# Reading a Binding Site, One Swap at a Time

An arginine stands on a strand of this target's binding site, its positive charge set among greasy side chains and a tyrosine. A binder that covers this patch has to satisfy both characters at once: oily surface that wants to be buried, and charge that wants a partner.

The target is a DUF493 domain-containing protein from a Pseudomonadota bacterium. The binder is a nanobody, a single antibody domain that makes most of its contacts through three loops, CDR1, CDR2 and CDR3. Residues are numbered sequentially along each chain as shown.

Target sequence: MQPPRIEFPADYPVKVVARTRATLRLEVDAVFERHFGPLPADGVSERLSAQGQYTSLTYVPRVEREEQLRALHAELVAMEGVMLVL

Starting nanobody: QVQLVESGGGLVQAGGSLRLSCTASGYTFGLLVMAWYRQAPGKERELVAAIYSNGRTNYADSVKGRFTISRDNTKNTVSLQMDSLKPEDTAVYYCNAVRYDPRAGRFEDFWGQGTQVTVSS

Predicted starting complex, target first:
């Protein structure tokens, strides 16, 4: 599947998949807030694997420039326990 | 639509070794992790070891230094080398795989049928 070309600004969905831990949401929220400022609390969705070992978080930040996504991605993939950033 | 088939279980004396194998077939794209769980009679199923798509591993404290999980992506096989076995390692060992579907934002879990490991004293 070919990704669409993205023109900015855009509301761009970002998914973070990580090992479950009690502080995960707070830590990932802080990363997004550093890059994009406050986000709506109800604009983040969370899903767990059947055994609760893995968590998926989905954010939809307003992205003004492509380099914001690159910087965000670099920080997220460096976090302990993060397995996938899409 | 992922089938997991375990092999390698059996009876072994304490201090011995066994190697478990689990082969995944079907649609294996997007597998995030493959893992071994075990369940002894009257106990809850517990994680033994996991290997993630990036190659990192995780072990239960009770098996660290004795068990080694490895993956052969060319054969869609995960293995658990079990050394220095103890009677308390006696359990049914289950292979587990988890897929993440980014379109649906959901996980899918798959389980094998289990293989018995019995460690005699």
């Amino acid at each position: 599947m070919q990704p669409p070309r993205i023109e900015f600004p855009a509301d761009y969905p970002v998914k973070v998949v990580a090992r479950t831990r009690a502080t995960l949401r707070l830590e990932v929220d802080a990363v997004f807030e550093r890059h994009f400022g406050p986000l709506p609390a109800d604009g983040v969705s969370e899903r767990l694997s059947a055994q609760g070992q893995y968590t998926s978080l989905t954010y939809v930040p307003r992205v003004e420039r492509e380099e914001q996504l690159r910087a965000l991605h670099a920080e997220l993939v460096a976090m302990e326990g993060v397995m996938l950033v899409l | 639509q992922v089938q997991l088939v375990e092999s390698g279980g059996g009876l072994v004396q304490a201090g011995g070794s066994l190697r478990l194998s689990c082969t995944a077939s079907g649609y294996t794209f997007g597998l995030l992790v493959m893992a071994w769980y075990r369940q002894a009679p009257g106990k809850e199923r517990e994680l033994v070891a996991a290997i993630y798509s990036n190659g990192r591993t995780n072990y239960a404290d009770s098996v660290k230094g004795r068990f080694t999980i490895s993956r052969d992506n060319t054969k869609n096989t995960v293995s658990l080398q079990m050394d220095s076995l103890k009677p308390e390692d006696t359990a049914v060992y289950y292979c587990n795989a988890v897929r993440y579907d980014p379109r649906a934002g959901r996980f899918e879990d798959f389980w094998g049928q289990g293989t018995q490991v019995t460690v005699s004293s």

Nothing here was tested in a laboratory: the structures and the effects on binding are all a model's predictions.

In the starting model, the nanobody's F107 (CDR3) has the widest reach, touching the target's V17, L48, S49, Y54, T55 and S56. Y100 (CDR3) covers K15, V17 and S56, Y52 (CDR2) lies against R19, Y54 and M83, and L32 (CDR1) rests on V17 and M83. Each trial changes the current lead, which is replaced only when a variant beats it.

## Trial 1: V to I at position 33

Problem: V33, in the nanobody's CDR1, makes a greasy contact with the target's Y54. The swap to I keeps the character and adds a little bulk. Does the larger side chain help?

Solution: The variant underperforms the lead in silico, and V33 stays. The model offers no trustworthy placement for I33, so its contacts can't be read. One possible reason is that the swap adds only size, with no new polar group to offer Y54.

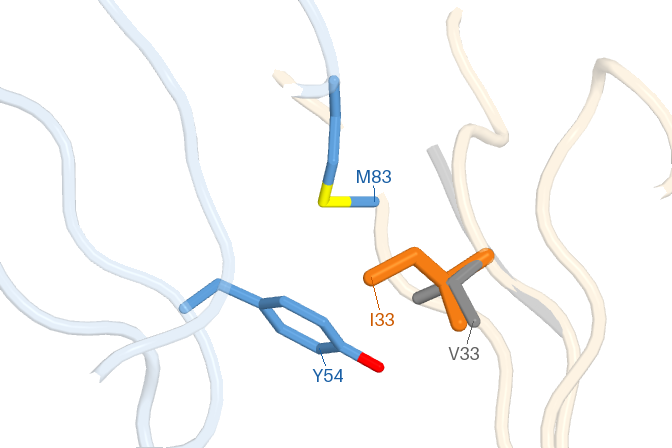
V33I, laid onto the earlier design's pose, with the old side chain in gray, the new one in orange and the target's Y54 and M83 in blue. In every panel, a dashed line is a polar contact in that particular model; the description keeps to bonds found in a majority of the models.

## Trial 2: R to L at position 56

Problem: R56 sits in CDR2 at the rim of the interface, where it only grazes the target's E80. The swap to L removes its positive charge. How much does that charge matter here?

Solution: Predicted binding is essentially unchanged, so the lead stays as it was. L56 finds no lasting contact of its own, though L32 now reaches the target's L84. The old contact was probably too marginal for its loss to count.

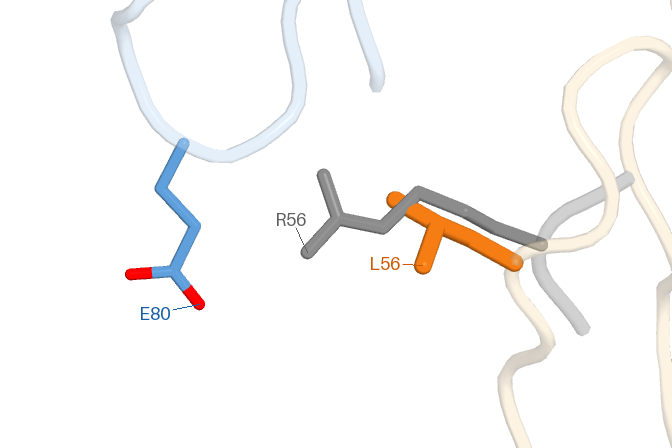
R56L beside the target's E80.

## Trial 3: V to L at position 98

Problem: V98, at the start of CDR3, also rests on the target's Y54. The swap to L lengthens a greasy side chain. Is there room for it?

Solution: L98 is predicted to bind more weakly, and V98 is kept. The interface is no longer modelled with confidence. Extra size may be hard to accommodate at this spot, but the contacts don't settle it.

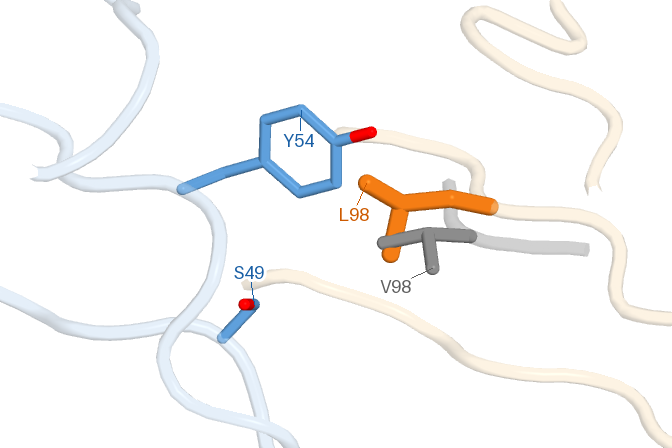
V98L near the target's S49 and Y54.

## Trial 4: F to Y at position 107

Problem: F107 is the broad CDR3 contact described above, spanning V17, L48, S49, Y54, T55 and S56 of the target. The swap to Y keeps the ring and adds one hydroxyl. Can the site take it?

Solution: The swap underperforms in silico, so F107 remains. No reliable pose emerges for Y107. The likely difficulty is the hydroxyl, a polar group brought into a contact that the plain ring already fills.

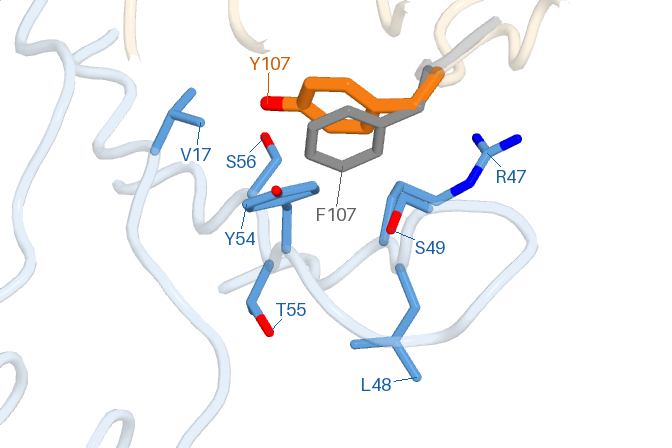
F107Y, laid onto the earlier design's pose, with the target's V17, R47, L48, S49, Y54, T55 and S56.

## Trial 5: V to E at position 33, with G to E at position 105

Problem: Two swaps arrive together. V33 touches the target's Y54, while G105, in CDR3, comes only marginally near K15, R47 and S56. Both become glutamate, adding two negative charges. What do they meet?

Solution: The pair outperforms the lead in silico, and both swaps are carried forward. E33 keeps its contact with Y54 and adds a hydrogen bond to it. E105 forms a salt bridge with K15, and its backbone hydrogen-bonds to R47. Elsewhere, L32 trades M83 for Y54 and L84, F107 gains R47, Y52 loses Y54 and Y100 loses K15. Negative charge plausibly suits a site with basic residues, but the trial can't divide the credit between the two swaps.

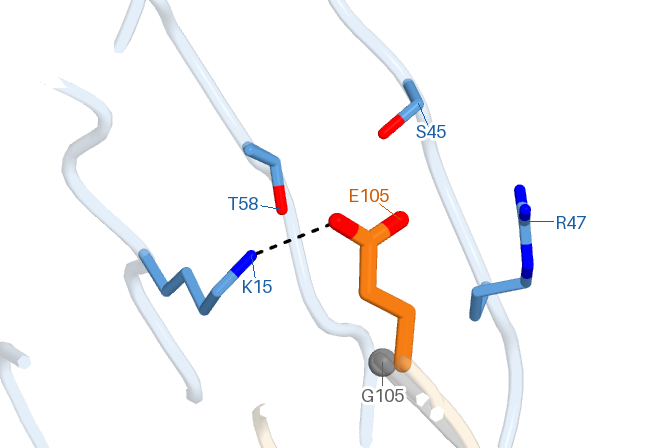
G105E, one of the trial's two swaps, with the target's K15, S45, R47 and T58.

## Trial 6: Y to N at position 100

Problem: Y100, in CDR3, now covers the target's V17, S56 and L86. The swap to N exchanges a large aromatic ring for a small polar side chain. Can so little surface do the same job?

Solution: Predicted binding is greatly reduced, and Y100 stays. The model loses its grip on the pose. N is probably too small and too polar to replace the ring against V17 and L86.

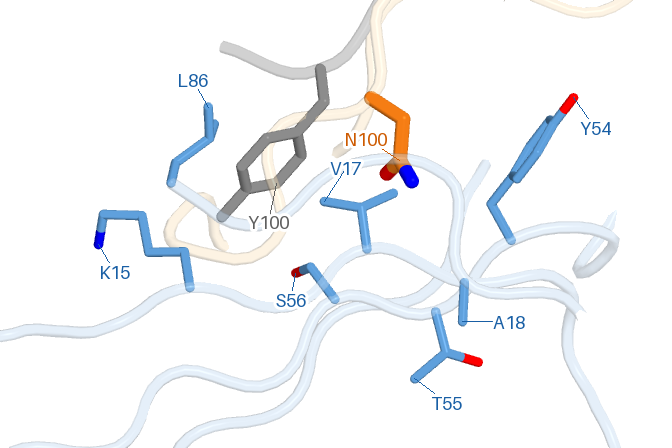
Y100N, laid onto the earlier design's pose, with the target's K15, V17, A18, Y54, T55, S56 and L86.

## Trial 7: R to Q at position 106

Problem: R106 is in CDR3. In the starting model its positive charge lay close to the target's R47, but in the current lead it holds no lasting contact. Does neutralizing it with Q bring any relief?

Solution: The two designs come out about level in silico, so R106 is retained. Q106 has no steady partner on the target either, which fits the flat result.

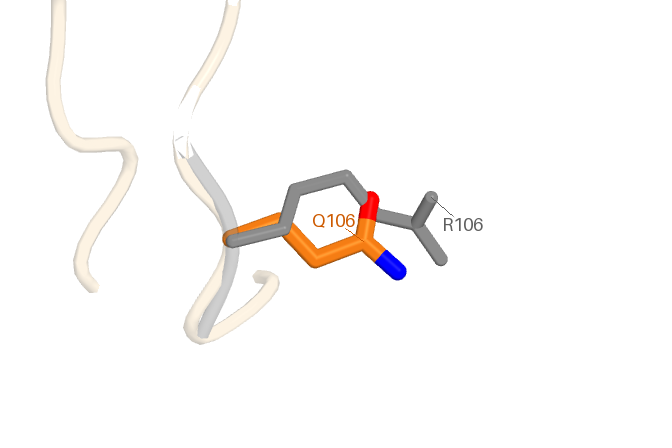
R106Q, with no target residue close enough to be drawn.

## Trial 8: E to Y at position 33

Problem: E33 both hydrogen-bonds to the target's Y54 and lies against it. The swap to Y gives up the negative charge for an aromatic ring. Would ring against ring serve better?

Solution: The variant is predicted to bind far more weakly, and E33 holds its place. Y33 has no dependable pose. The ring probably can't stand in for a compact, charged side chain here.

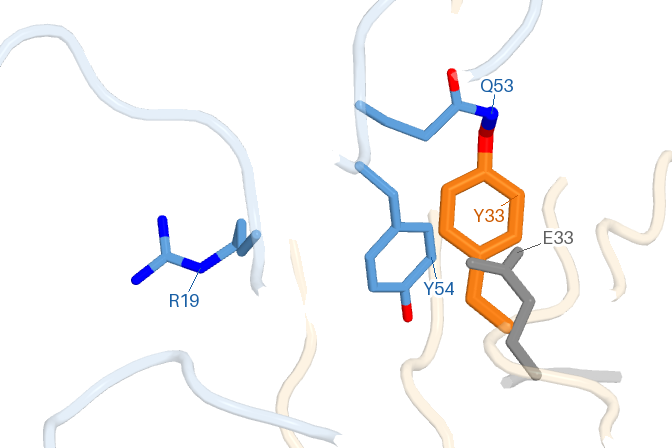
E33Y with the target's R19, Q53 and Y54.

## Trial 9: S to N at position 53

Problem: S53, in CDR2, makes only fleeting contact with the target's M83. The swap to N offers a longer side chain that is still polar. Is there anything for it to reach?

Solution: N53 improves predicted binding and joins the lead. Its side chain now hydrogen-bonds to the backbone of M83 and rests against that residue. The added length, with an amide at its end, likely turns a near miss into a real contact.

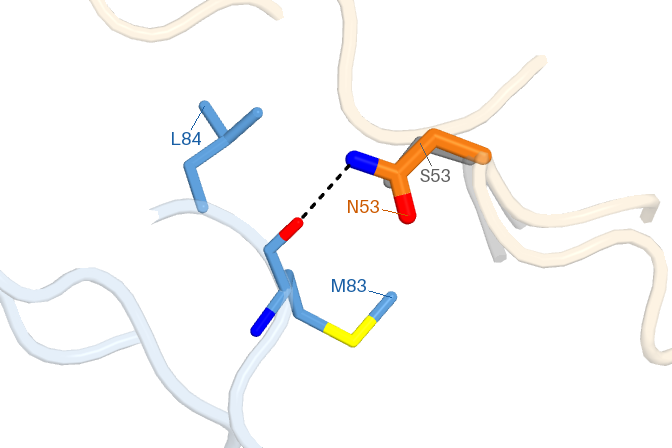
S53N with the target's M83 and L84.

## Trial 10: L to D at position 32

Problem: L32, in CDR1, nestles against the target's V17, Y54 and L84. The swap to D puts a short, charged side chain among them. Could the nearby R19 make up for that?

Solution: The change is a large loss in silico, and L32 is kept. The whole pose shifts. D32 touches M83 and L84, while E33 forms a salt bridge with R19 and Y37 hydrogen-bonds to it. N53, however, lets go of M83, and F29 loses L86. Charge is likely costly in this oily spot, and the new polar bonds don't rescue the prediction.

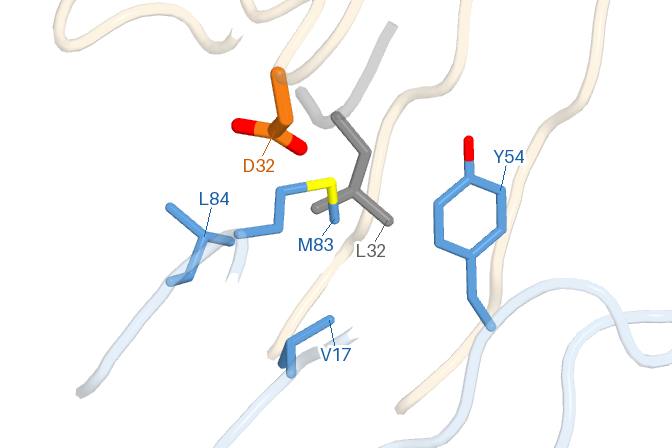
L32D with the target's V17, Y54, M83 and L84.

## Trial 11: F to Y at position 107

Problem: The swap from trial 4 returns on a changed background. F107 now reaches R47 as well as V17, L48, S49, Y54, T55 and S56. Does the new setting make the hydroxyl welcome?

Solution: Y107 falls far behind the lead in silico, so F107 stays once more. Again no believable pose appears. The added polarity remains the likeliest problem, and the basic R47 nearby doesn't offset it.

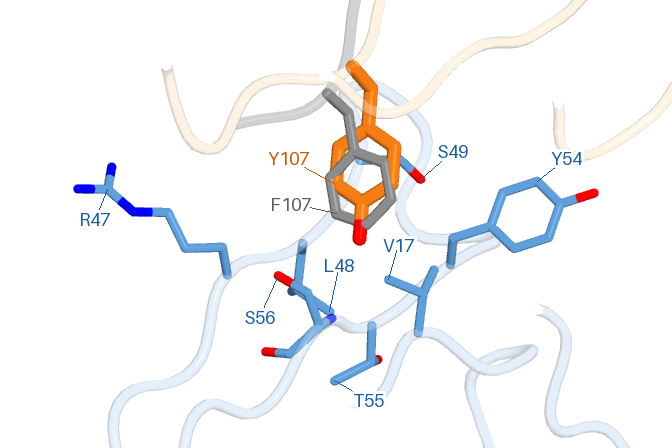
F107Y in the updated design, with the target's V17, R47, L48, S49, Y54, T55 and S56.

## Trial 12: E to Q at position 33, with P to L at position 102

Problem: E33 holds its hydrogen bond and contact with the target's Y54. P102, in CDR3, covers K15 and L86. One swap removes a charge while keeping nearly the same shape, and the other replaces a rigid proline with a flexible leucine. What does the pair do?

Solution: Together they are predicted to bind much more weakly, and neither is adopted. Neither new residue is placed with confidence. Lost charge and lost rigidity are both candidates, and this trial can't separate them.

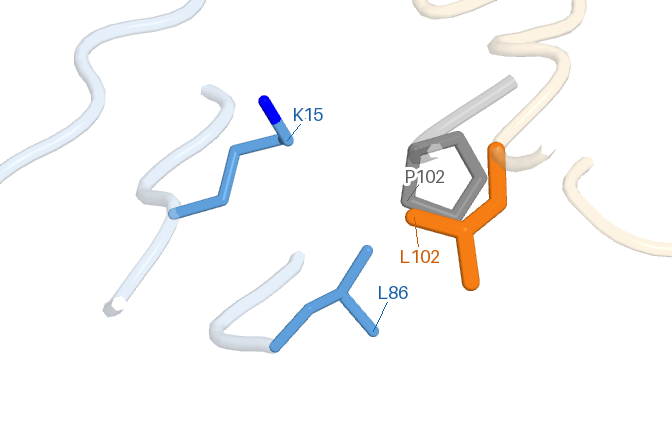
P102L, one of the trial's two swaps, with the target's K15 and L86.

## Trial 13: Y to E at position 52

Problem: Y52, in CDR2, now touches only the target's M83. The swap to E gives up an aromatic ring for a negative charge, with the target's R19 in the neighborhood. Is that a good exchange?

Solution: E52 outperforms the lead in silico and is carried forward. It forms a salt bridge with R19, hydrogen-bonds to Y54 and still touches M83. R56 now lies against R19, and E105 against K15. The cost is N53's contact and hydrogen bond with M83. Pairing opposite charges is the probable gain.

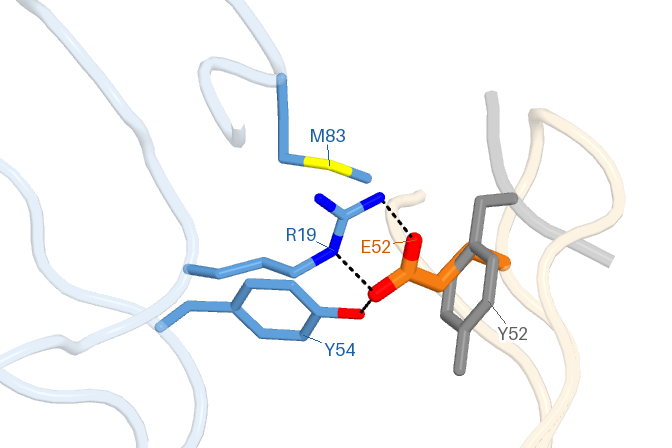
Y52E with the target's R19, Y54 and M83.

## Trial 14: F to I at position 107, with D to L at position 109

Problem: F107 still spans V17, R47, L48, S49, Y54, T55 and S56, while D109, also in CDR3, just brushes the target's A50. Both become aliphatic. Can grease without a ring hold this region?

Solution: Predicted binding drops sharply, and both original residues stay. The model can't place the new side chains reliably. I107 lacks the flat aromatic surface, which may explain much of the loss, but D109L came along too, so the blame can't be assigned.

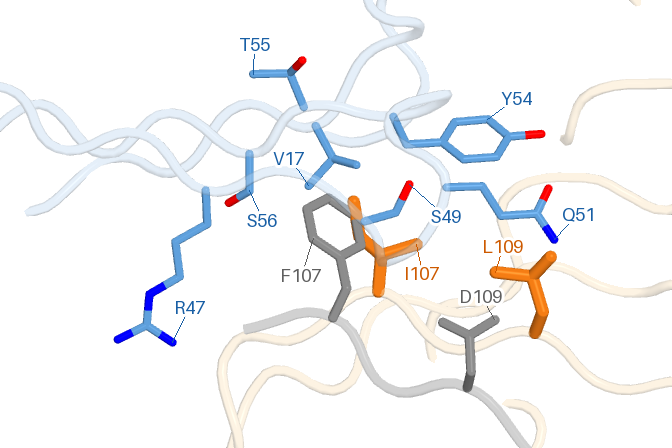
F107I and D109L with the target's V17, R47, S49, Q51, Y54, T55 and S56.

## Trial 15: L to V at position 32

Problem: L32 rests on the target's V17, Y54 and L84. The swap to V trims the side chain but keeps it greasy. Does the site notice?

Solution: The variant roughly ties with the lead in silico, so L32 remains. V32 touches Y54, M83 and L84 but gives up V17. N53 regains its hydrogen bond to the backbone of M83, while E33 loses one to Q53 and F107 loses R47. Keeping the greasy character probably matters more here than exact size.

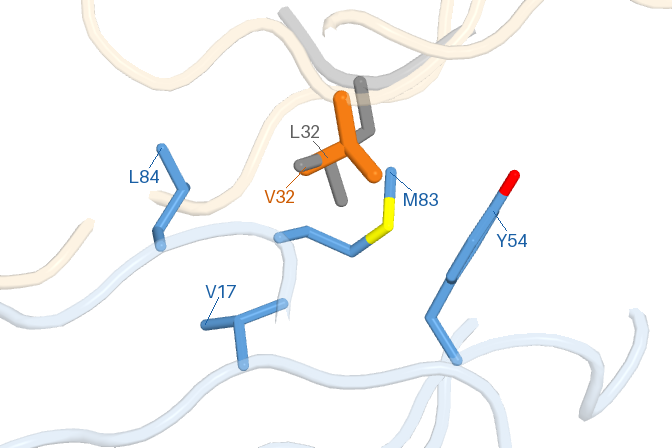
L32V with the target's V17, Y54, M83 and L84.

## Trial 16: Y to E at position 100

Problem: Y100 lies across K15, V17, S56 and L86 of the target. The swap to E repeats an exchange already seen at position 52, aromatic for negative, with basic K15 and R47 close by. Does the same logic carry over?

Solution: E100 underperforms by a wide margin in silico, and Y100 stays. The expected salt bridges do form, to both K15 and R47, and the backbones of A104 and E105 add hydrogen bonds to those same residues. But the contacts with S56 and L86 are gone, as are E105's packing on K15 and F107's on R47. The lost aromatic surface seems to outweigh the charge pairing.

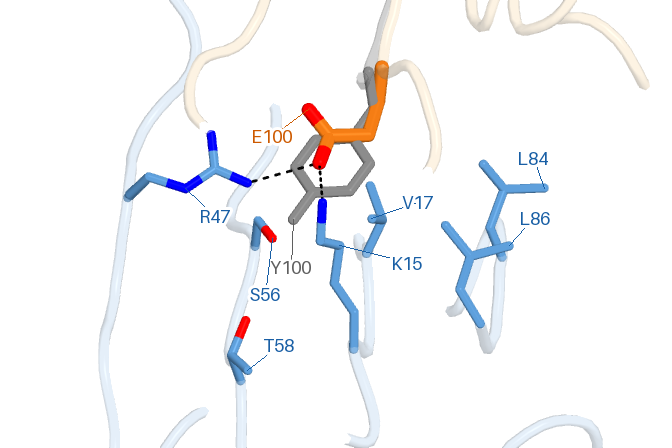
Y100E with the target's K15, V17, R47, S56, T58, L84 and L86.

## Trial 17: E to W at position 52, with Y to H at position 100

Problem: E52 holds R19 by a salt bridge, hydrogen-bonds to Y54 and touches M83. Y100 covers K15, V17, S56 and L86. One swap brings back an aromatic in place of charge, and the other shrinks an aromatic and makes it more polar. How does the pair fare?

Solution: It is predicted to bind far more weakly, and the lead is untouched. No pose can be trusted. W52 can't form E52's salt bridge, and H100 offers a smaller ring, so either could be at fault.

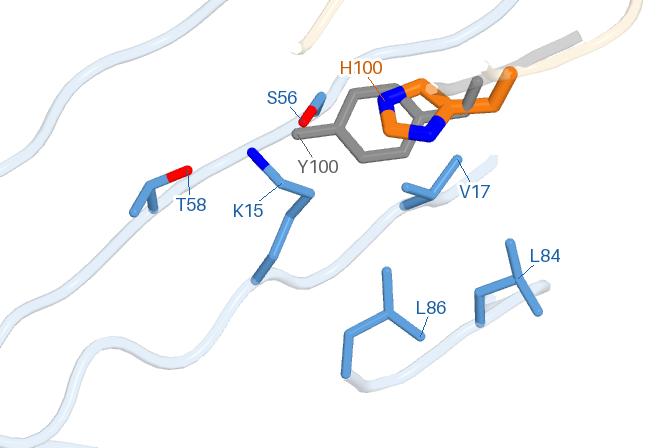
Y100H, one of the trial's two swaps, with the target's K15, V17, S56, T58, L84 and L86.

## Trial 18: R to Q at position 56, with P to L at position 102

Problem: R56 lies against the target's R19 despite the like charges. P102 touches K15 and L86. The first swap removes the repulsion, and the second loosens a proline. Is the interface better for it?

Solution: Predicted binding is reduced, and the lead stands. Q56 does hydrogen-bond to R19, and V98 regains Y54, but L102 keeps only L86 and F107 loses R47. The lost contacts may outweigh the gains, though the two swaps can't be judged separately.

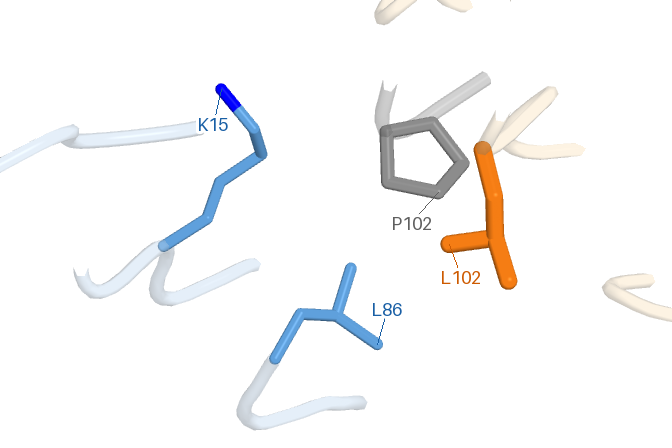
P102L, one of the trial's two swaps, with the target's K15 and L86.

## The overall best

The best design is the lead from trial 13. It carries four swaps from the start: V33E, Y52E, S53N and G105E. It is predicted to bind far more tightly than the starting nanobody, and its modelled interface is confident.

Final nanobody: QVQLVESGGGLVQAGGSLRLSCTASGYTFGLLEMAWYRQAPGKERELVAAIENNGRTNYADSVKGRFTISRDNTKNTVSLQMDSLKPEDTAVYYCNAVRYDPRAERFEDFWGQGTQVTVSS

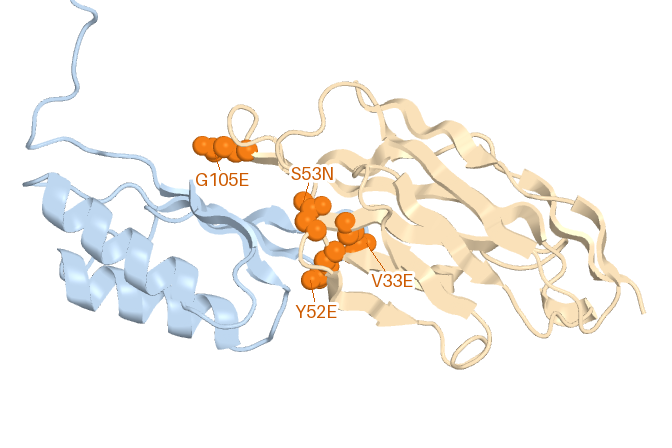
The whole final complex, with the target in pale blue, the binder in pale orange and the side chains that differ from the start as orange spheres.

## What this target wants from a binder

The predictions favor an aromatic, greasy core with negative charge placed around it. At position 107 they favor F, whose ring spans V17 to S56 on the target. Y does worse there on two backgrounds, and I fails in company with D109L. At position 100 they favor Y: N and E each lose heavily alone, and H does so alongside E52W. Position 32 wants a greasy side chain, with L and V about equal and D strongly disfavored.

Negative charge pays where it meets a basic or polar partner without giving up essential surface. E52 is the clearest case, pairing with R19. E33 bonds to Y54 and E105 pairs with K15, but they arrived together, so their separate shares are unknown. I and Y both do worse at position 33, and Q does so only in company with P102L. Position 100 marks the limit, since salt bridges there don't make up for the lost ring.

At position 53, N is favored over S, although its contact with M83 comes and goes between models. P102 is best left alone for now, because L appears only in losing pairs. V98 seems to resist enlargement. Positions 56 and 106 tolerate the loss of positive charge when changed singly, so they offer little predicted gain. What to avoid is charge against the greasy patch, extra polarity at F107, and any trade of Y100's broad surface for a single attractive bond.